Designing a nanobody against carbonyl reductase 1

The surface our nanobody covers is the side of a helix, with a neighbouring strand and nearby loops, where hydrophobic side chains lie next to charged ones. It belongs to an arthropod carbonyl reductase [NADPH] 1, and our sequence may be only part of that protein.

The target: MAQRVAVVTGSNKGVGFAIVRALCSKFEGDVFLTARNEERGKAAVEKLKSEGLNPKFHLLDIENTESIKSLAGFLKKEYGGLDVLVNNAAIAYKVNIFIV

The starting nanobody: QVQLQESGGGSVQPGGSLTLSCAASGYTSDIILMGWFRQAPGKENEGVAAIVLLDGTTTYADSVKGRFTISRDNAKDTVYLRMNSLKPEDTAIYYCASLTLDPRHNRLDDYWGQGTQVTVSS

A model of the two together, with the target as the first chain:
């Protein structure tokens, strides 16, 4: 019922992708891989599934307010909010916890 | 709990090199990522480099690409920042930080060292 959820921004490649991989192994709950491009995001999810992991996908363009609202609405509806946000959109990992 | 201790800071002339070290202790198996941040006087804290411990994936700030290298000691919970071709604008306090997942509480936390000064001046 209270399914925990973590979201990693910009995570179809690079450090964000590696963070998703690590969280899928350790985080108790759903881990969302995000990307501004649906095709690349779903391909990244399939790569992790081939490793025996089960991340979920959601489209996110952090430069687009409607995209951010869409993700927030989805999380509110499906999970009652967000438990963990890893903001990888910048070059630094910096963890940002958003209370919705 | 994780504790981080930086070392290796100091003064160097432009074009010089320094290597920073960050030793982690405590619940180090909880660490997902370790990285370096810096803060110059009057400036915001900025990310410099980071490494994901599981697979060694790295990232760098554009301003340091090609000059700085982050690496880890496979036998220890220690990461290094090798800084070459140093410039006056690299002058800052350098902080080591870690992203950890506490499995007992299923909570991500960050832990920070005390910082080490790097000064690049003629």
């Amino acid at each position: 019922m209270a399914q925990r959820v973590a979201v990693v921004t910009g995570s179809n490649k690079g450090v964000g992708f590696a963070i998703v991989r690590a969280l899928c192994s350790k985080f108790e709950g759903d881990v969302f891989l995000t990307a501004r491009n649906e095709e690349r995001g779903k391909a990244a999810v399939e790569k992790l599934k081939s490793e025996g992991l089960n991340p979920k996908f959601h489209l996110l363009d952090i430069e687009n307010t409607e995209s951010i609202k869409s993700l927030a609405g989805f999380l509110k509806k499906e999970y009652g909010g967000l438990d963990v946000l890893v903001n990888n959109a910048a070059i630094a990992y910096k963890v940002n916890i958003f209370i919705v | 709990q994780v504790q981080l201790q930086e070392s290796g800071g100091g003064s160097v002339q432009p074009g010089g090199s320094l290597t920073l070290s960050c030793a982690a202790s405590g619940y180090t198996s909880d660490i997902i990522l370790m990285g370096w941040f810096r803060q110059a006087p009057g400036k915001e804290n900025e990310g410099v480099a980071a490494i994901v411990l599981l697979d060694g994936t790295t990232t760098y700030a554009d301003s340091v690409k090609g000059r700085f290298t982050i690496s880890r000691d496979n036998a220890k919970d220690t990461v290094y920042l090798r800084m070459n071709s140093l410039k006056p604008e690299d002058t800052a306090i350098y902080y080591c930080a870690s992203l950890t997942l506490d499995p007992r509480h299923n909570r991500l936390d960050d832990y920070w060292g005390q910082g080490t000064q790097v000064t690049v001046s003629s």

Nothing here has been measured in a laboratory: the structures and outcomes are all computed predictions. Residues are numbered sequentially along each chain, without an antibody numbering scheme.

At the outset, the binder's CDR1 meets target I19, A22, K26 and Y93. CDR2 lies mainly along target G14 to A22, and CDR3 reaches target L23, K26, F27, E28, V84, Y93 and V95. Each trial makes replacements in the best binder so far, which we call the parent sequence, and they are carried forward only if the variant ranks higher.

Trial 1. We begin with D110K in CDR3, where the aspartate has no steady partner on the target. The variant ranks about level with the parent sequence and is not kept. The lysine reaches target I97, while binder F37 loses target Y93, so the gain and loss may cancel.

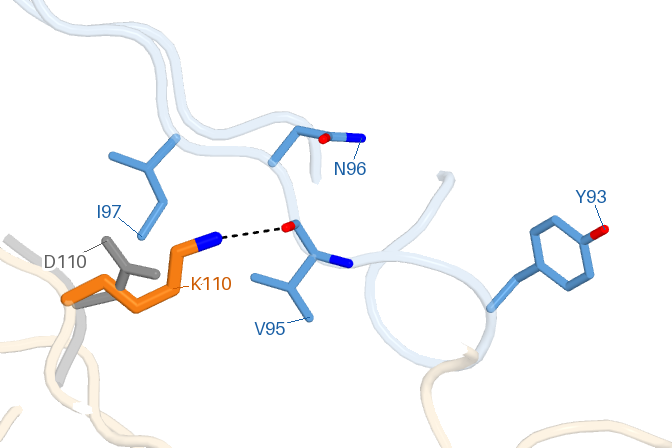
D110K near target Y93, V95 and I97, with the old side chain gray, the new one orange and target residues blue. Here and below, any dashes link polar atoms that lie close in one sampled model; the text counts only contacts that most of the models share.

Trial 2. L101D replaces a CDR3 leucine that rests against target K26 and F27. It comes out far behind in the prediction, and the binder can no longer be placed reliably. A nearby lysine might seem to invite an acid, but its hydrocarbon stem and the phenylalanine ring probably need a nonpolar partner here.

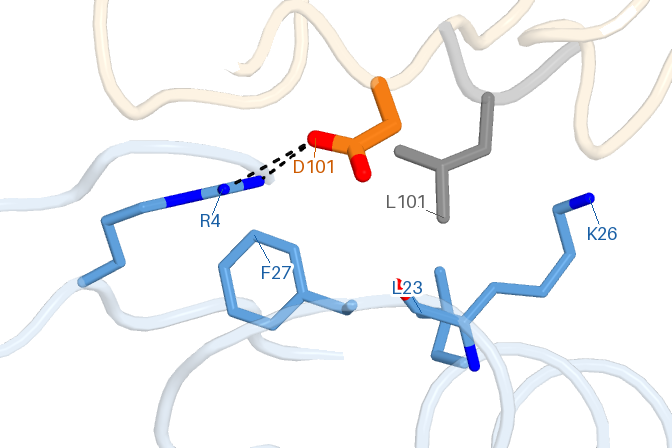
L101D with target R4, L23, K26 and F27.

Trial 3. Now we combine L33N and D110T. L33, in CDR1, touches target I19 and Y93, while D110 has no lasting contact. The pair ranks lower. The asparagine hydrogen-bonds to target Y93 but gives up I19, the threonine only grazes target V95, and binder V52 gains target V15. Perhaps the hydrogen bond does not repay the lost hydrophobic packing, though neither replacement is tested alone.

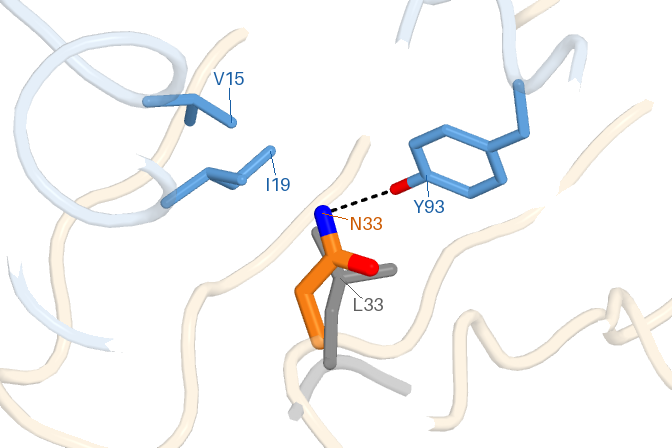
L33N with target V15, I19 and Y93.

Trial 4. S29Q and I32E both fall in CDR1. S29 makes a backbone hydrogen bond to target K26, and I32 lies against target A22 and K26. This variant scores far below the parent sequence, with no dependable bound structure. Putting a charge where the isoleucine packs is a plausible cause, but the glutamine may contribute.

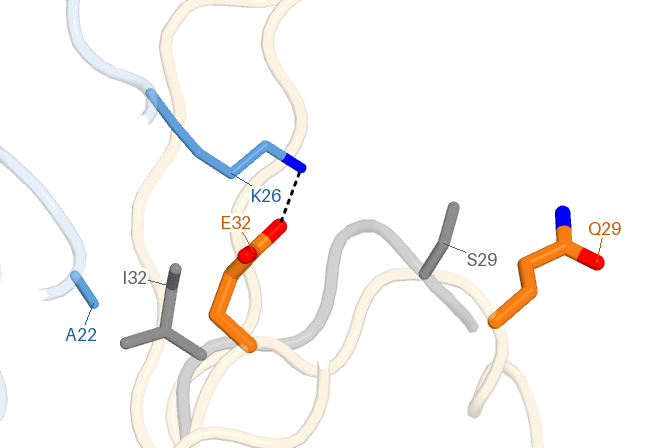
I32E and S29Q with target A22 and K26.

Trial 5. Here each CDR changes, through I32Y, D55N and N106S. I32 contacts target A22 and K26, D55 forms a salt bridge with target R21, and N106 touches target F27 and E28, hydrogen-bonding to the latter's backbone. The combination is predicted to impair binding severely. Its placement is too uncertain to read contacts from, and we cannot divide the blame among three altered sites.

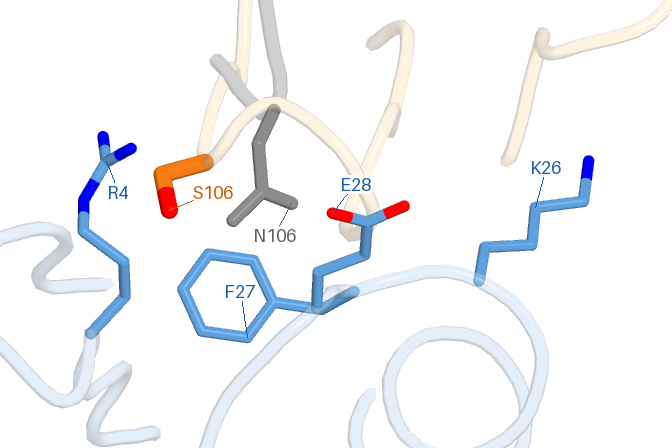
N106S laid onto the parent sequence's pose, with target R4, K26, F27 and E28.

Trial 6. L99M changes a CDR3 leucine that contacts target Y93 and V95. It comes out ahead in the prediction and becomes the parent sequence. The methionine keeps target Y93 and exchanges V95 for I19 on the helix. Its longer, unbranched side chain probably reaches this hydrophobic surface more comfortably.

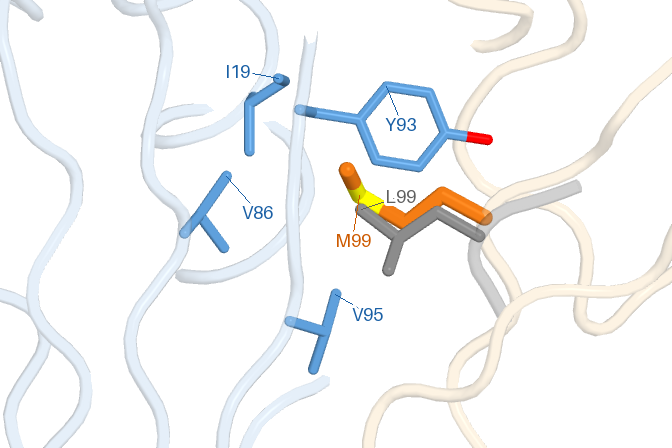
L99M with target I19, V86, Y93 and V95.

Trial 7. D55Y and R107Y replace the CDR2 aspartate paired with target R21 and a CDR3 arginine that leans on target I97. The result ranks far lower. Y55 lies against target R21 and A22, which binder L54 now loses, and Y107 finds no steady partner. Losing the salt bridge and displacing a neighbour may both be costly, as may the change at 107.

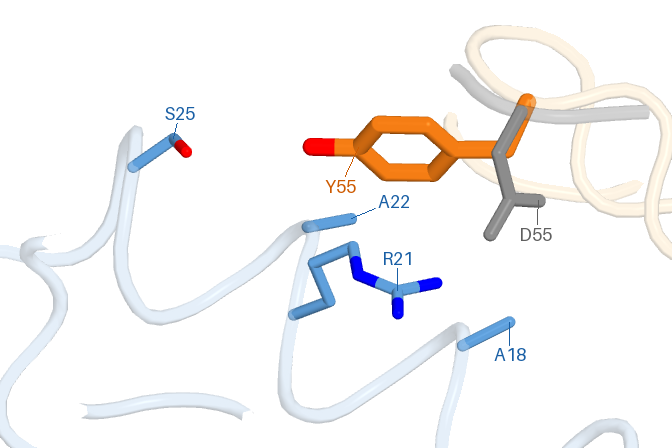
D55Y with target A18, R21, A22 and S25.

Trial 8. Take D30I with L54F. D30, in CDR1, only brushes target K26, and L54, in CDR2, sits on target R21 and A22. Together they score below the parent sequence. Both new side chains press on target K26, and F54 also adds target S25, but binder S29 and I32 lose their hold on that lysine. The new contacts may come at the expense of more useful ones.

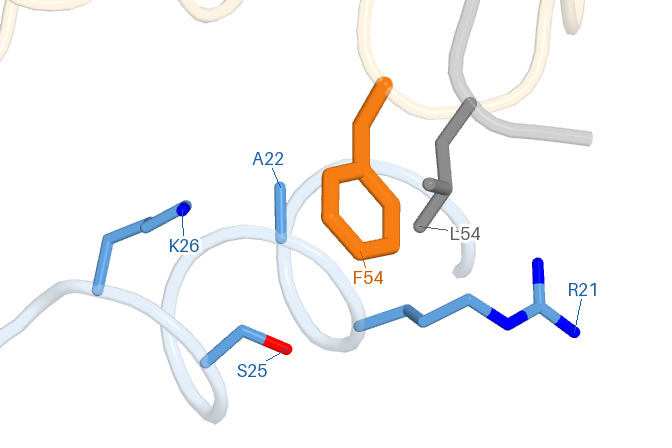
L54F with target R21, A22, S25 and K26.

Trial 9. D30H comes with V52L. The aspartate is at the fringe of target K26, and the CDR2 valine rests on target A18. The prediction puts this variant far behind, without settling on a bound arrangement. Leucine may be too large so close to the helix, although we cannot clear the histidine.

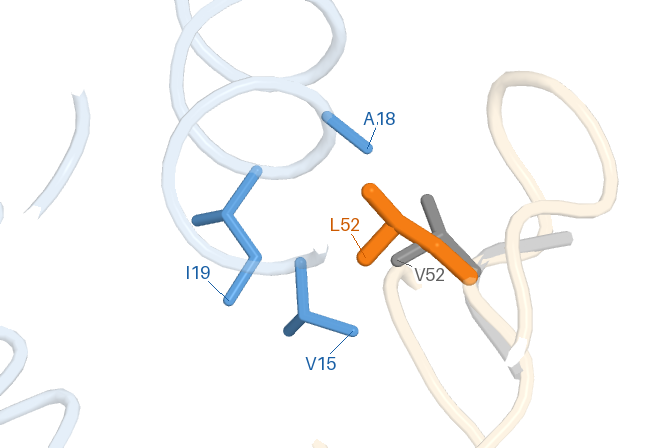
V52L laid onto the parent sequence's pose, with target V15, A18 and I19.

Trial 10. We try V52I, L54N and D110E together. V52 touches target A18, L54 touches target R21 and A22, and D110 now skims target Y93 and V95. The variant ranks far lower, and no trustworthy complex emerges. A tight fit at binder position 52 would explain this too, but the other replacements leave the cause open.

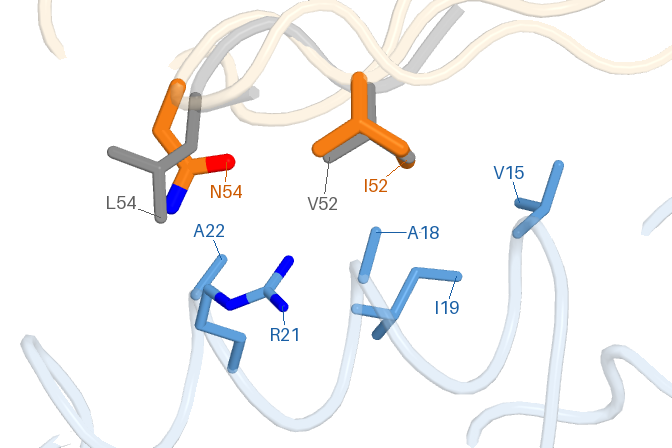
V52I and L54N with target V15, A18, R21 and A22.

Trial 11. L54D, on its own, puts an acid in place of the leucine on target R21 and A22. The ranking is essentially unchanged, so the parent sequence stays. The aspartate forms a salt bridge with target K26, while binder S29 loses its hydrogen bond there. The charge pair seems roughly to pay for what is given up.

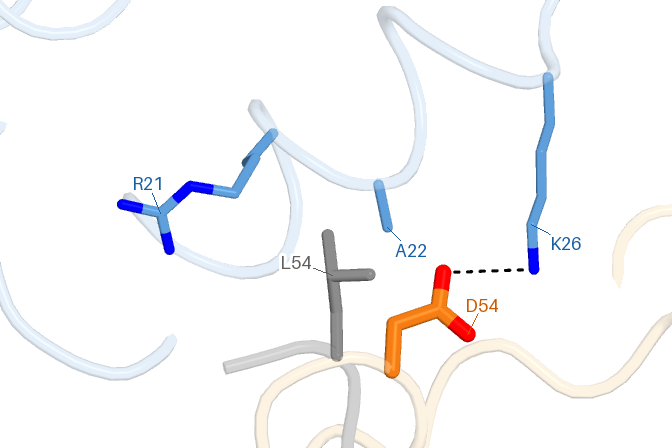
L54D with target R21, A22 and K26.

Trial 12. L53M alters a CDR2 residue with no regular target contact, and M99L reverts the methionine on target I19 and Y93. The pair is predicted to impair binding. M53 remains unengaged, and L99 keeps target Y93 but misses I19, although binder T57 gains target G14. Read alongside trial 6, this points to the reversion as the likely cause.

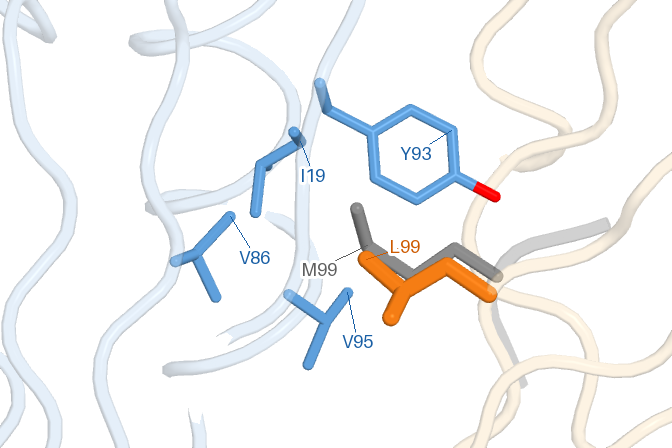
M99L with target I19, V86, Y93 and V95.

Trial 13. M99F puts an aromatic ring in place of that same methionine against target I19 and Y93. It scores far below the parent sequence, and the binder has no convincing position. Since methionine outranks both leucine and phenylalanine, the site probably rewards reach and flexibility while lacking room for a rigid ring.

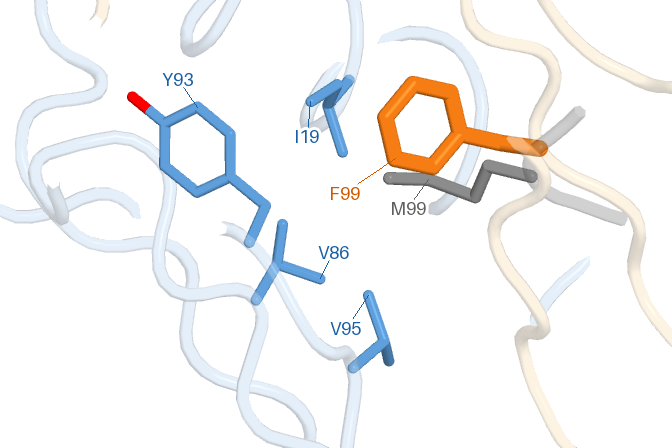
M99F with target I19, V86, Y93 and V95.

Trial 14. V52T and S98T change the valine on target A18 and a CDR3 serine in faint contact with target Y93. They come out far behind in the prediction, leaving no reliable contacts to inspect. Threonine is about the size of valine, so if position 52 is responsible, nonpolar character may matter as well as size. S98T remains another suspect.

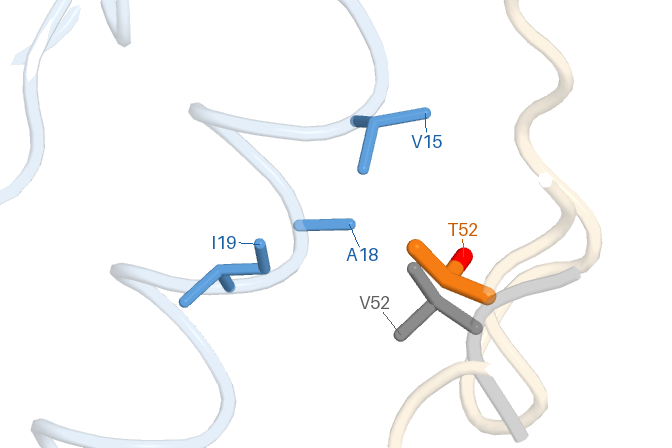
V52T with target V15, A18 and I19.

Trial 15. Consider I32V, D55E and L108I. I32 meets target A22 and K26, D55 pairs with target R21, and L108, in CDR3, covers target L23, V84 and V95. Conservative as these replacements are, the variant ranks far lower. E55 keeps the salt bridge and adds target A18, and I108 keeps the same partners. However, V32 scarcely reaches target A22, and binder L54 loses target R21. Looser packing along the helix is one possible explanation.

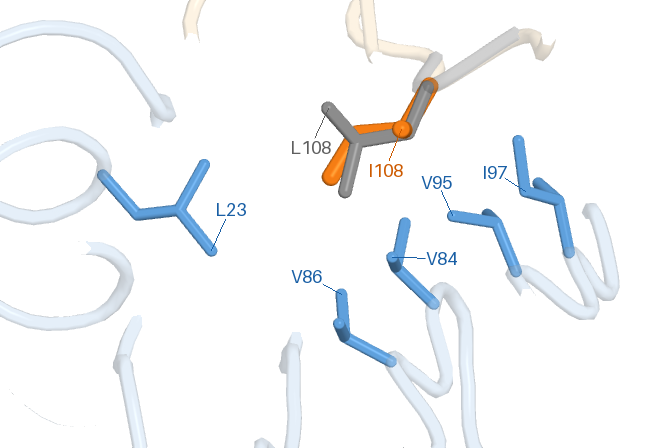
L108I with target L23, V84, V86 and V95.

Trial 16. D30W is paired with L54D. D30 makes only glancing contact with target K26, and L54 lies on target R21 and A22. This variant scores above the parent sequence, and both replacements go forward. W30 packs against target K26 while D54 forms a salt bridge to it. Binder I32 gains target L23, and binder S29 loses its hydrogen bond. Because L54D alone is neutral, the tryptophan probably supplies the gain, perhaps by covering the lysine's stem while the aspartate meets its charge.

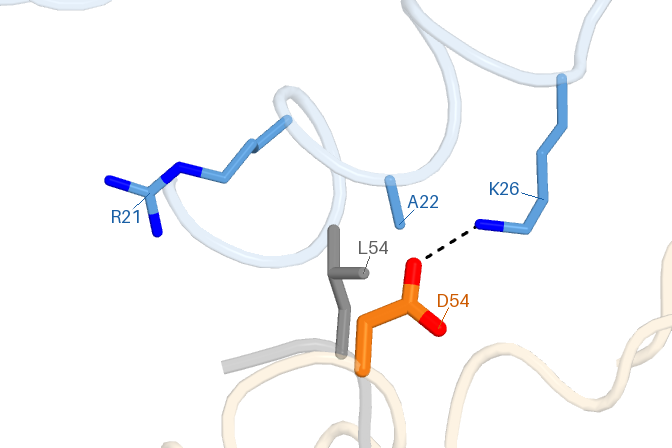
L54D beside target R21, A22 and K26.

Trial 17. Next come D54Y, T59Y and R107I. D54 pairs with target K26, T59 in CDR2 touches target V15 and Y93, and R107 now lacks a steady contact. The set is predicted to impair binding greatly. Y54 trades the salt bridge for packing on target R21, A22 and S25, with a hydrogen bond to that serine, and I107 reaches target I99. Meanwhile, binder positions 33, 50 and 59 lose target Y93, and binder I32 loses target K26. The added bulk may disturb the wider fit.

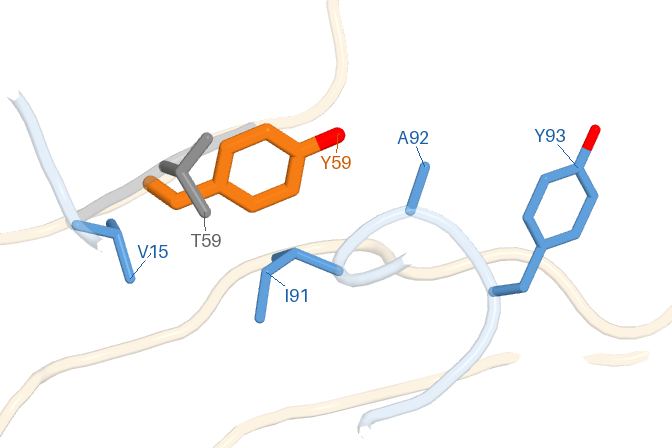
T59Y with target V15, I91, A92 and Y93.

Trial 18. L101E replaces the leucine on target K26 and F27 with glutamate. It ranks far below the parent sequence, even though the glutamate keeps target F27 and forms a salt bridge with target R4. As with aspartate in trial 2, charge appears to be a poor substitute for leucine's hydrophobic packing.

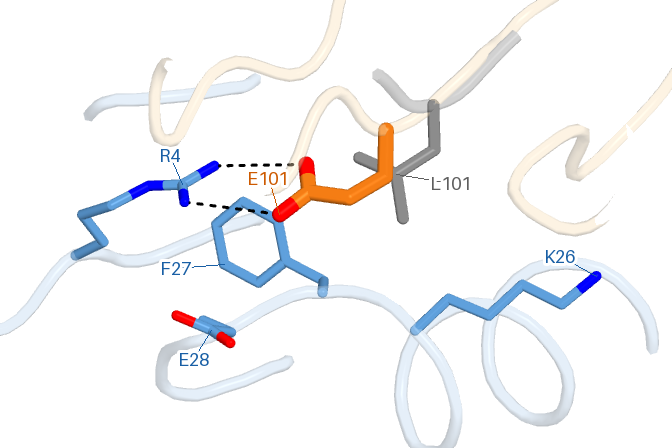
L101E with target R4, K26, F27 and E28.

Trial 19. We combine T58Y, N106W and D109Y. T58, in CDR2, grazes target V15, and D109, in CDR3, has no steady partner. N106 touches target F27 and E28 and makes backbone hydrogen bonds with target R4 and E28. The variant comes out ahead in the prediction, and all three replacements are kept. W106 exchanges those hydrogen bonds for packing across target R4, F27 and E28, while the tyrosines add no contacts. The binder shifts, restoring the bond from its S29 to target K26 and taking its L33, F37 and A50 off target Y93. The broad tryptophan ring is a plausible source of the gain, but no variant isolates it.

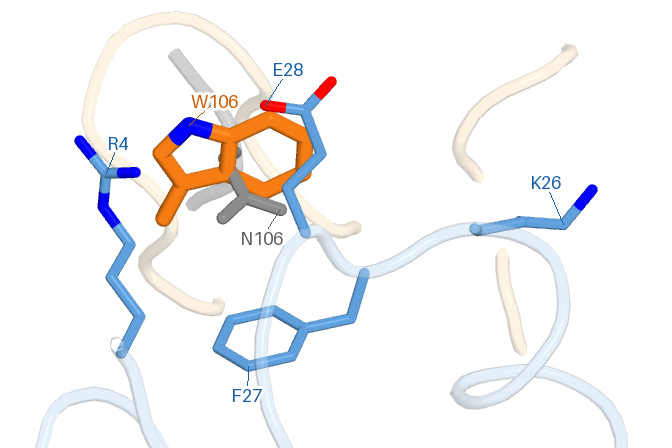
N106W with target R4, K26, F27 and E28.

That variant is the best overall. It carries D30W, L54D, T58Y, L99M, N106W and D109Y, ranks far above the starting nanobody, and has a confidently predicted interface.

The final nanobody: QVQLQESGGGSVQPGGSLTLSCAASGYTSWIILMGWFRQAPGKENEGVAAIVLDDGTYTYADSVKGRFTISRDNAKDTVYLRMNSLKPEDTAIYYCASMTLDPRHWRLYDYWGQGTQVTVSS

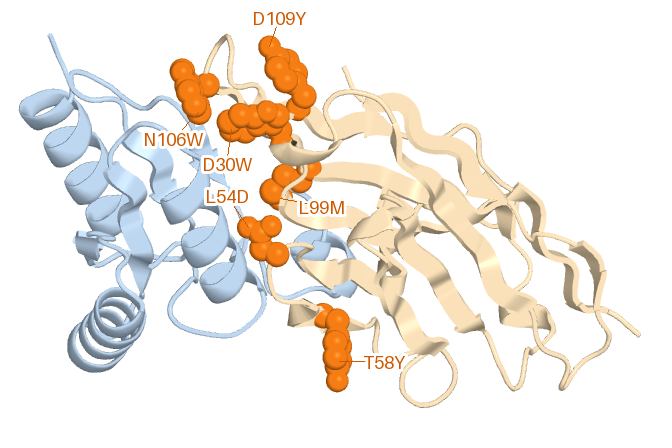
The whole final complex, with the target pale blue, the binder pale orange and side chains that differ from the start as orange spheres.

So what does this target want from a binder? The predictions favor a closely fitted hydrophobic centre. Binder I32 lies on target I19, A22, L23 and K26, binder L33 on target I19, binder V52 on target A18, and binder L108 on target V84. Single replacements give the clearest evidence, favoring a flexible methionine at binder position 99, which ends up against target I19 and V86, and leucine over an acid at binder position 101, against target K26 and F27.

Around that centre, the predictions favor acids facing the helix's basic residues, with binder D55 at target R21 and binder D54 at target K26, though D54 alone brings no gain. They also favor designs with broad aromatic side chains at the edges: binder W30 over target K26, and binder W106 across target R4, F27 and E28. The binder's tyrosines at 58 and 109 have no demonstrated role.

The predictions argue against an acid at binder position 101 and phenylalanine at 99. They also suggest leaving binder I32, L33, V52 and D55 alone, since every variant that changes them ranks lower, though always with other replacements present. A new salt bridge or hydrogen bond should be weighed against the packing it displaces.